Minibinder variants against the bacterial Cfa-acyl carrier protein

The target is the bacterial Cfa-acyl carrier protein: MKNIENTIIGILIDDLFIGIPRSEIETDINMRDGLGLDSLGFSELRAQCEYAFNIKIEDEYFTPQYFDSIQTLTKLTSELILESNKQGENQ

The starting minibinder is: SGPFEELVKQVVKAIWEFDGKDVKVDDQYEKIKDFLKARGLLSDEEEEVLYDLVEKHAKELAEAAAQ

Predicted starting complex, target first:
Amino acid sequence: MKNIENTIIGILIDDLFIGIPRSEIETDINMRDGLGLDSLGFSELRAQCEYAFNIKIEDEYFTPQYFDSIQTLTKLTSELILESNKQGENQ
Amino acid sequence: SGPFEELVKQVVKAIWEFDGKDVKVDDQYEKIKDFLKARGLLSDEEEEVLYDLVEKHAKELAEAAAQ
Repeated sequence: MKNIENTIIGILIDDLFIGIPRSEIETDINMRDGLGLDSLGFSELRAQCEYAFNIKIEDEYFTPQYFDSIQTLTKLTSELILESNKQGENQ
Repeated sequence: SGPFEELVKQVVKAIWEFDGKDVKVDDQYEKIKDFLKARGLLSDEEEEVLYDLVEKHAKELAEAAAQ
């Protein structure tokens, strides 16, 4: 979970350029209102997460509920990684 | 069509989900254009068709939501 969370924070800083110091990023606040993400930033965040974790984030998960905060996105990402591993293991 | 159209479709979806379903096509177009230009991802030829692609995909989302 913390490795996933740290990777997502790295994406926000290094790829999306949110302009907030790493020490000031709050992981439980709304990413749009608290971290300044806009719709296009969310689109890029989705793509970077898919690449970084080798997962597919289907359109049904691309919503403000699942992308509410770094914590909620970390939880979704963890669950999708688990599903990807089960698919490979059970095949 | 191709990779550029798929990119536009995905960004229109993001505006729909995170900005709202009532964002006018003109505003979506300007936002997407500025985003792509800032990243060097918009050729002159792609800019000429961008508005039509934004309008197409915005209408497709609206039609799907009405069903």

Every structure and every effect on binding described here is computed rather than measured.

The first candidate changes V to L at position 11, in the binder's first helix, and is predicted to bind much more tightly. Both side chains rest against the target's L40, while binder A14 gives up its contact with target S39. Leucine's extra carbon probably lets it fit more snugly against the hydrophobic L40. This design becomes the template, the best so far, on which further mutations are made.

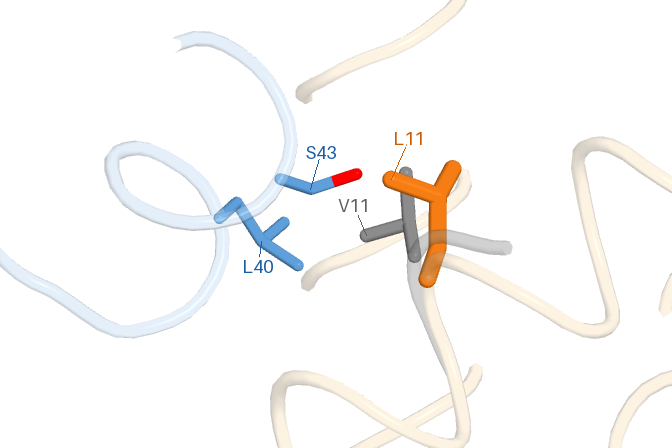
V to L at position 11 beside target L40 and S43, with the old side chain gray, the new one orange and target residues blue. These views use one predicted model apiece and draw its polar contacts as dashes; the text counts only contacts that most of the models share.

In the second helix, F to I at position 35 ranks far worse. The template's phenylalanine lies against target L40 and E44, whereas the isoleucine variant yields no reliable model of the complex. A shorter, branched side chain presumably cannot replace the broad face of the ring.

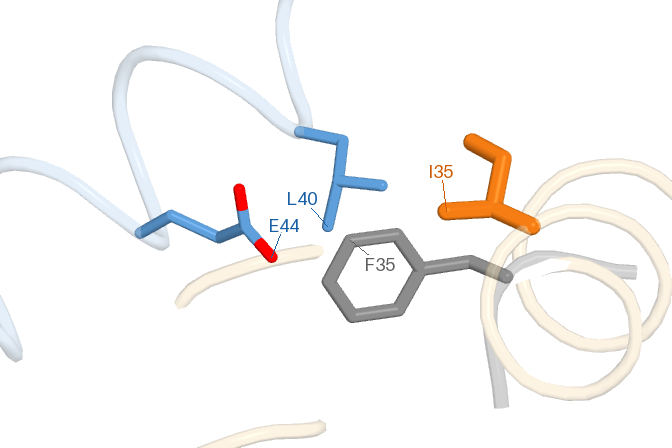
F to I at position 35, with target L40 and E44.

Pairing F to L at position 18, in the first helix, with F to L at position 35 sharply diminishes predicted binding. Binder F18 normally nestles among target S39, F42, F62, T63, P64 and F67, and its backbone hydrogen-bonds to R32. With both rings gone, the binder cannot be placed with confidence, and the cost cannot be divided between the mutations.

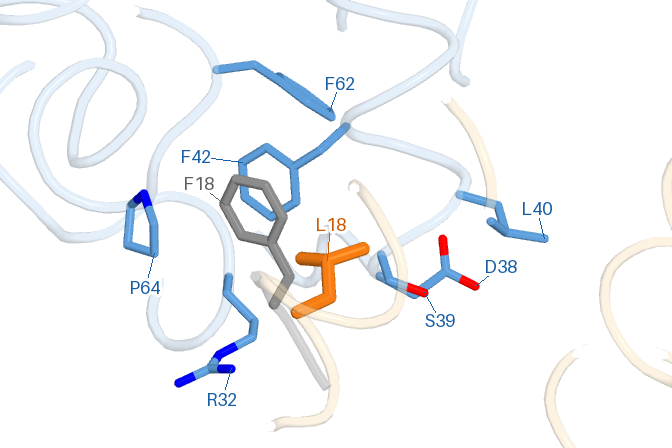
F to L at position 18, overlaid on the template's pose, with target R32, S39, F42, F62 and P64.

Changing I to T at position 15, in the first helix, gives a poorer predicted binder. Isoleucine sits against target L40, but threonine only grazes L40 and S39. A new hydrogen bond from binder K31 to target S39 apparently does not make up for the lost hydrophobic contact, and I15 stays.

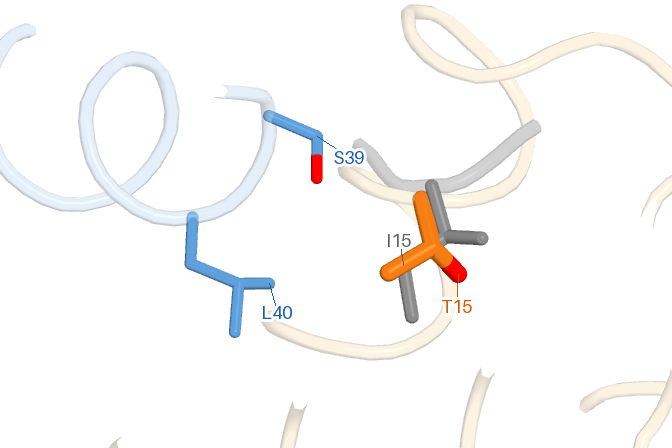
I to T at position 15, next to target S39 and L40.

A candidate combining I to N at position 15 with F to M at position 18 ranks far below the template. No dependable pose emerges. Asparagine would put a polar amide beside target L40, and methionine would leave target F42, F62 and F67 without an aromatic partner, so either could be responsible.

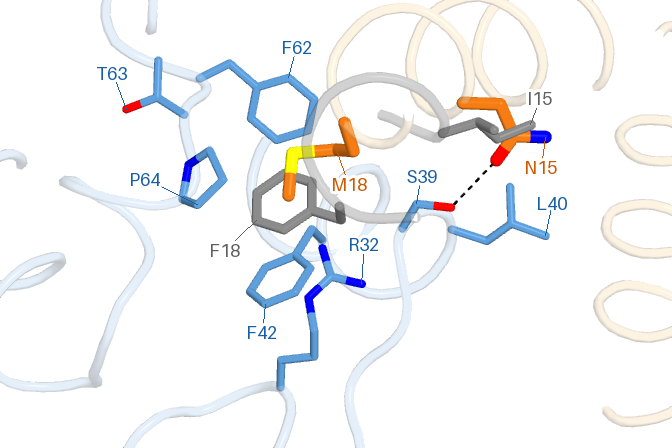
I to N at position 15 and F to M at position 18, with target residues including L40, F42 and F62.

With F to V at position 18 and I to V at position 32, the design is predicted to bind much more weakly. Its placement on the target is uncertain. Binder I32, in the second helix, only brushes target L40 in the template, so the loss of F18 is the likelier cause, though this pair cannot establish that.

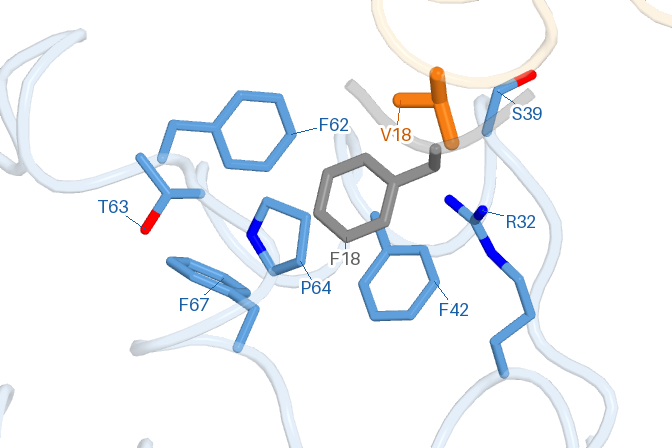
F to V at position 18, among target R32, S39, F42, F62, T63, P64 and F67.

On its own, F to I at position 18 makes a far poorer predicted binder. Again there is no trustworthy pose, and this time position 18 alone is responsible. Hydrophobicity is evidently not enough here: the target's cluster of phenylalanines seems to call for the size and flat shape of a ring.

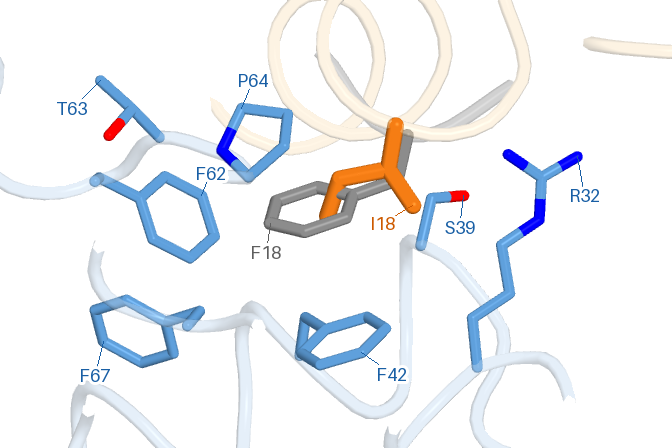
F to I at position 18, with target residues including F42, F62, P64 and F67.

Next, I to M at position 15 diminishes predicted binding. Methionine keeps isoleucine's contact with target L40 and also reaches S39, so the contacts do not explain the drop. One possibility is that the stiffer isoleucine already fits well, while a flexible chain costs more to hold in place. The template still carries only the mutation at position 11.

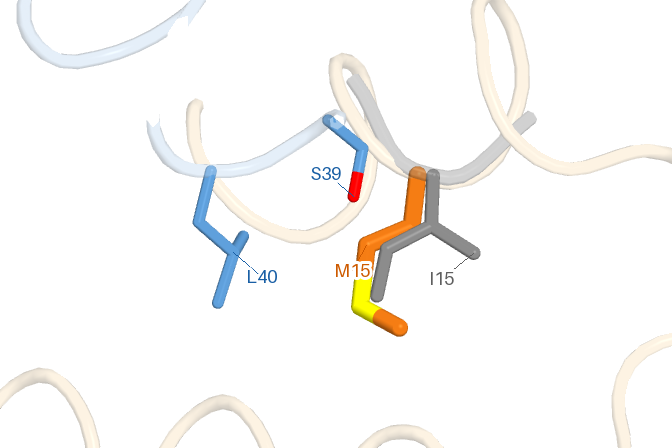
I to M at position 15, alongside target S39 and L40.

Reversing a charge in the first helix, K to E at position 13, ranks far worse. Lysine lies along target D59 and F62. Glutamate forms a salt bridge with target R46, but loses that packing and brings its negative charge close to D59. The repulsion and lost packing probably outweigh the new ion pair.

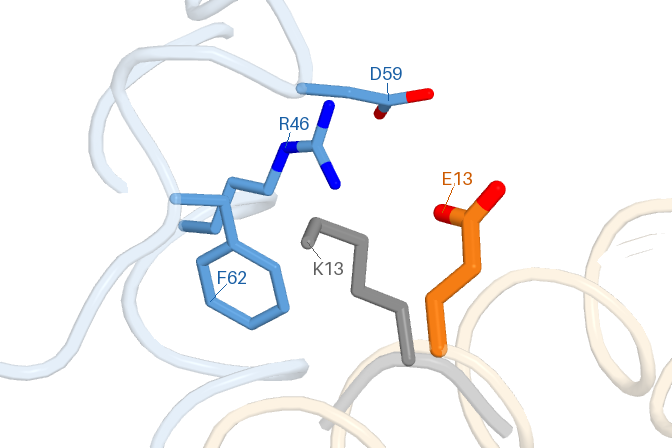
K to E at position 13, with target R46, D59 and F62.

Two first-helix mutations, Q to E at position 10 and A to Q at position 14, together greatly weaken predicted binding. In the template, Q10 only skims target S43, R46 and F62, while A14 tucks against F62. The variant has no convincing pose. Glutamine may be too bulky for the alanine's space, although the added charge at position 10 could also matter.

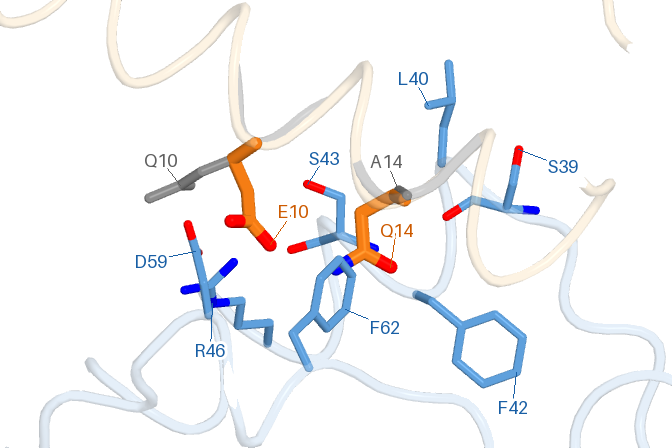
Q to E at position 10 and A to Q at position 14, overlaid on the template's pose near target S43, R46 and F62.

The single mutation A to E at position 14 is also predicted to bind much more weakly. The complex cannot be modelled reliably, but a long, charged side chain would replace a methyl group pressed against target F62. Both results at this position fit a tight site with little room for a large polar residue.

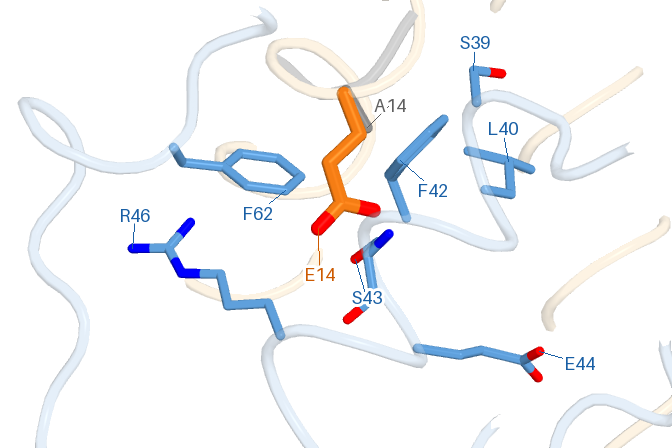
A to E at position 14, overlaid on the template's pose, with target residues including F42, S43, E44 and F62.

Changing K to L at position 13 is predicted to boost binding substantially. Leucine touches the same target residues as lysine, D59 and F62, so the difference probably lies in the quality of the contact. It offers F62 a compact hydrophobic surface without partly burying a charge. Although D59 is acidic, a positive partner appears unnecessary. The template now carries L11 and L13.

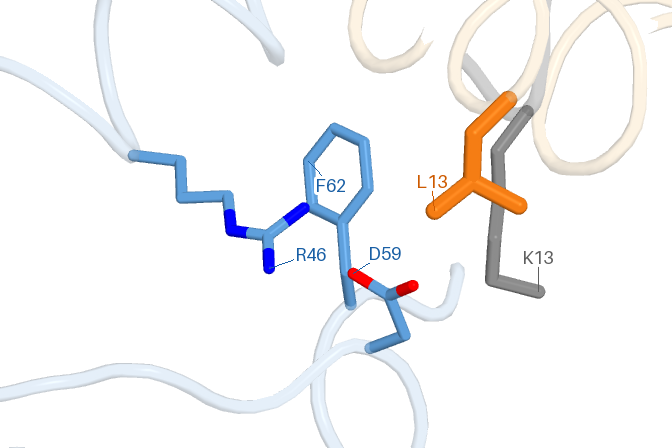
K to L at position 13, beside target R46, D59 and F62.

Restoring the starting residue with L to V at position 11 ranks far worse. Valine still meets target L40, but binder A14 regains its contact with target S39, and binder K31 loses the salt bridge it makes to target D38 in the template. The shorter side chain may subtly change how the helices sit. Leucine is preferred in both backgrounds and is kept.

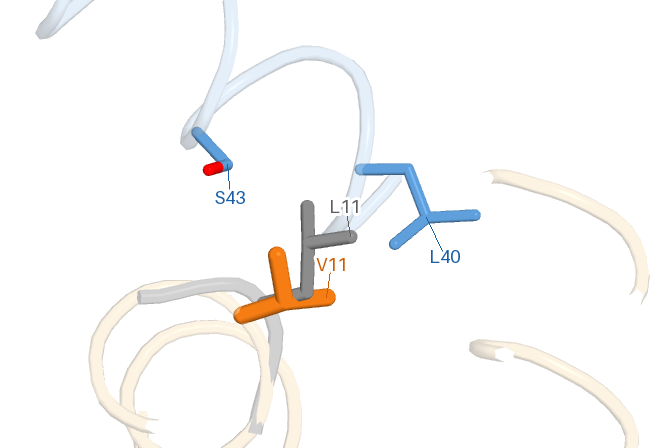
L to V at position 11, with target L40 and S43.

Combining F to L at position 18 with D to S at position 19 produces a much poorer predicted binder. No pose can be assigned with confidence. The pair removes both the ring that sits among the target's phenylalanines and the neighbouring first-helix aspartate that hydrogen-bonds to target S39, so their effects are not separable here.

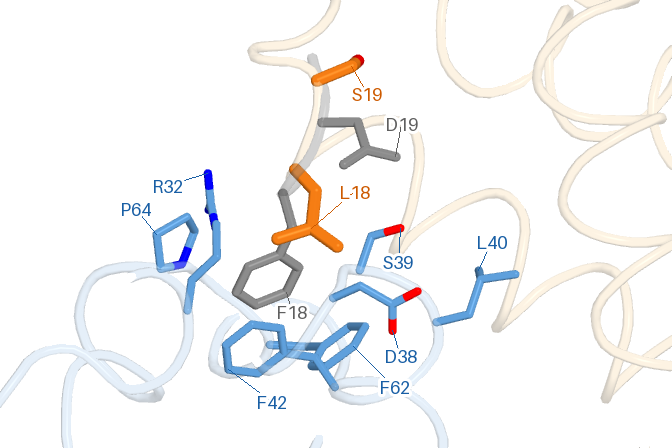
F to L at position 18 and D to S at position 19, overlaid on the template's pose near target R32, S39, F42 and F62.

For D to P at position 19, predicted binding falls steeply. The hydrogen bond to target S39 disappears, leaving proline in marginal contact with R32. Binder K31 also loses its salt bridge to target D38, while binder A14 picks up target S43. Besides removing polar contacts, proline may distort the helix right beside binder F18. The aspartate stays.

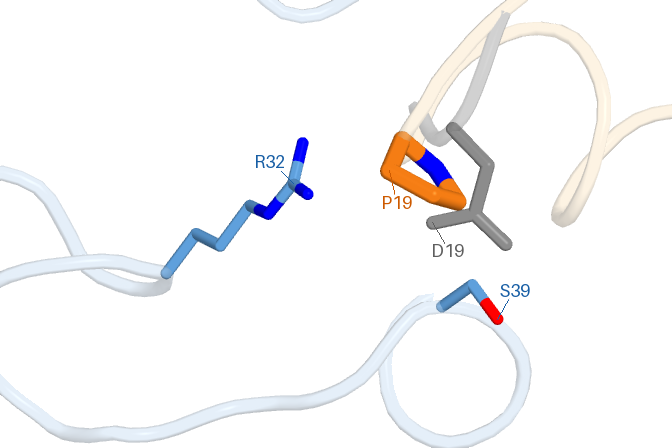
D to P at position 19, near target R32 and S39.

A candidate with E to V at position 17, in the first helix, and K to P at position 21, in the following loop, is predicted to bind more tightly. Glutamate hardly reaches target F62, T63 and P64, whereas valine settles against T63 and P64. Neither residue at position 21 makes a lasting target contact, though proline may stiffen the loop. Either mutation could supply the gain, and both enter the template.

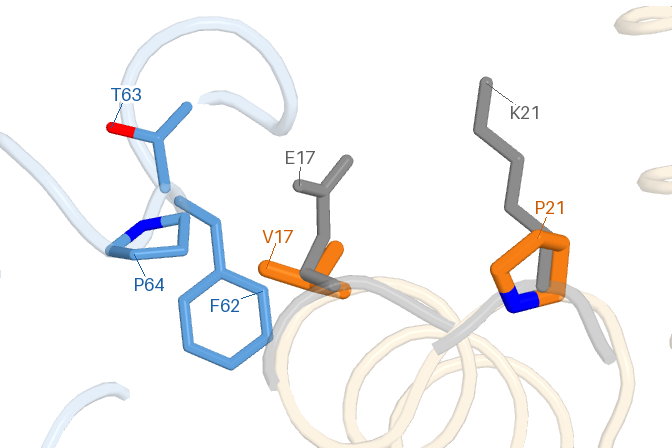
E to V at position 17 and K to P at position 21, with target F62, T63 and P64.

From there, V to K at position 17 leaves predicted binding essentially unchanged. Lysine trades valine's packing against target T63 and P64 for hydrogen bonding to the backbone of D59 and F62. The two arrangements may be of similar value, or this position may contribute little. The template keeps valine.

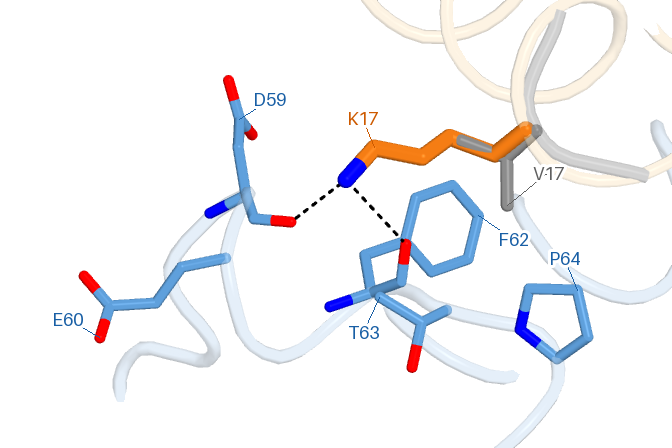
V to K at position 17, with target D59, E60, F62, T63 and P64.

Adding a hydroxyl, F to Y at position 35, ranks about level with the template. Tyrosine preserves the ring contact with target L40 and adds a hydrogen bond to E44, which may gain little over bonding with water. Set against the isoleucine result, this suggests that the ring is what matters. F35 is retained.

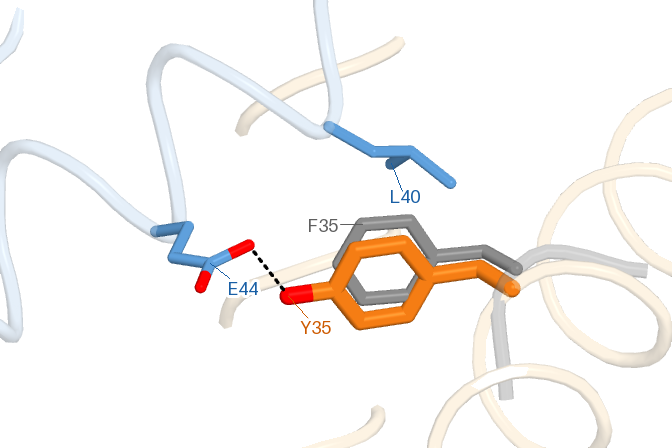
F to Y at position 35, beside target L40 and E44.

The best design overall carries L11, L13, V17 and P21, has a confidently modelled interface, and is predicted to bind far more tightly than the start: SGPFEELVKQLVLAIWVFDGPDVKVDDQYEKIKDFLKARGLLSDEEEEVLYDLVEKHAKELAEAAAQ

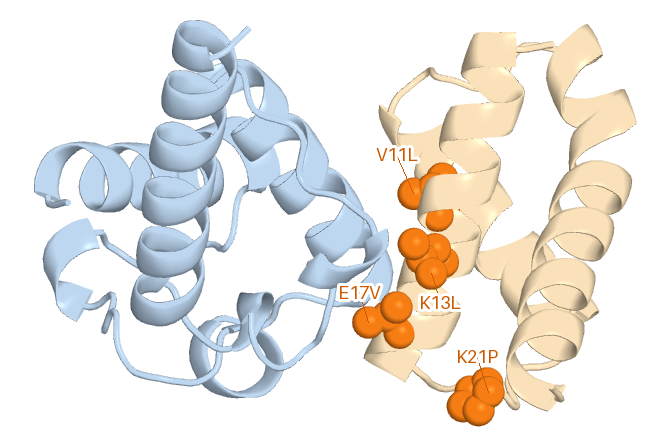
The whole final complex, with the target pale blue, the binder pale orange and side chains that differ from the start as orange spheres.

The predictions favor a binder that covers two hydrophobic areas of this target. Around target L40, they prefer leucine at binder position 11, isoleucine at 15 and an aromatic ring, phenylalanine or tyrosine, at 35. Around target F62 and its neighbours, they prefer phenylalanine at binder position 18, leucine at 13 and a small alanine at 14. Position 17 is more permissive, accepting valine or lysine when proline occupies position 21.

Polar contacts complete the modelled interface: binder D19 hydrogen-bonds to target S39, and binder K31 and R39, neither of them varied, form salt bridges with target D38 and E44, respectively. The predictions argue against losing the ring at 18 or 35, shortening the side chain at 11, and placing a polar or flexible residue at 15, a large polar one at 14, a negative charge at 13 or a proline at 19.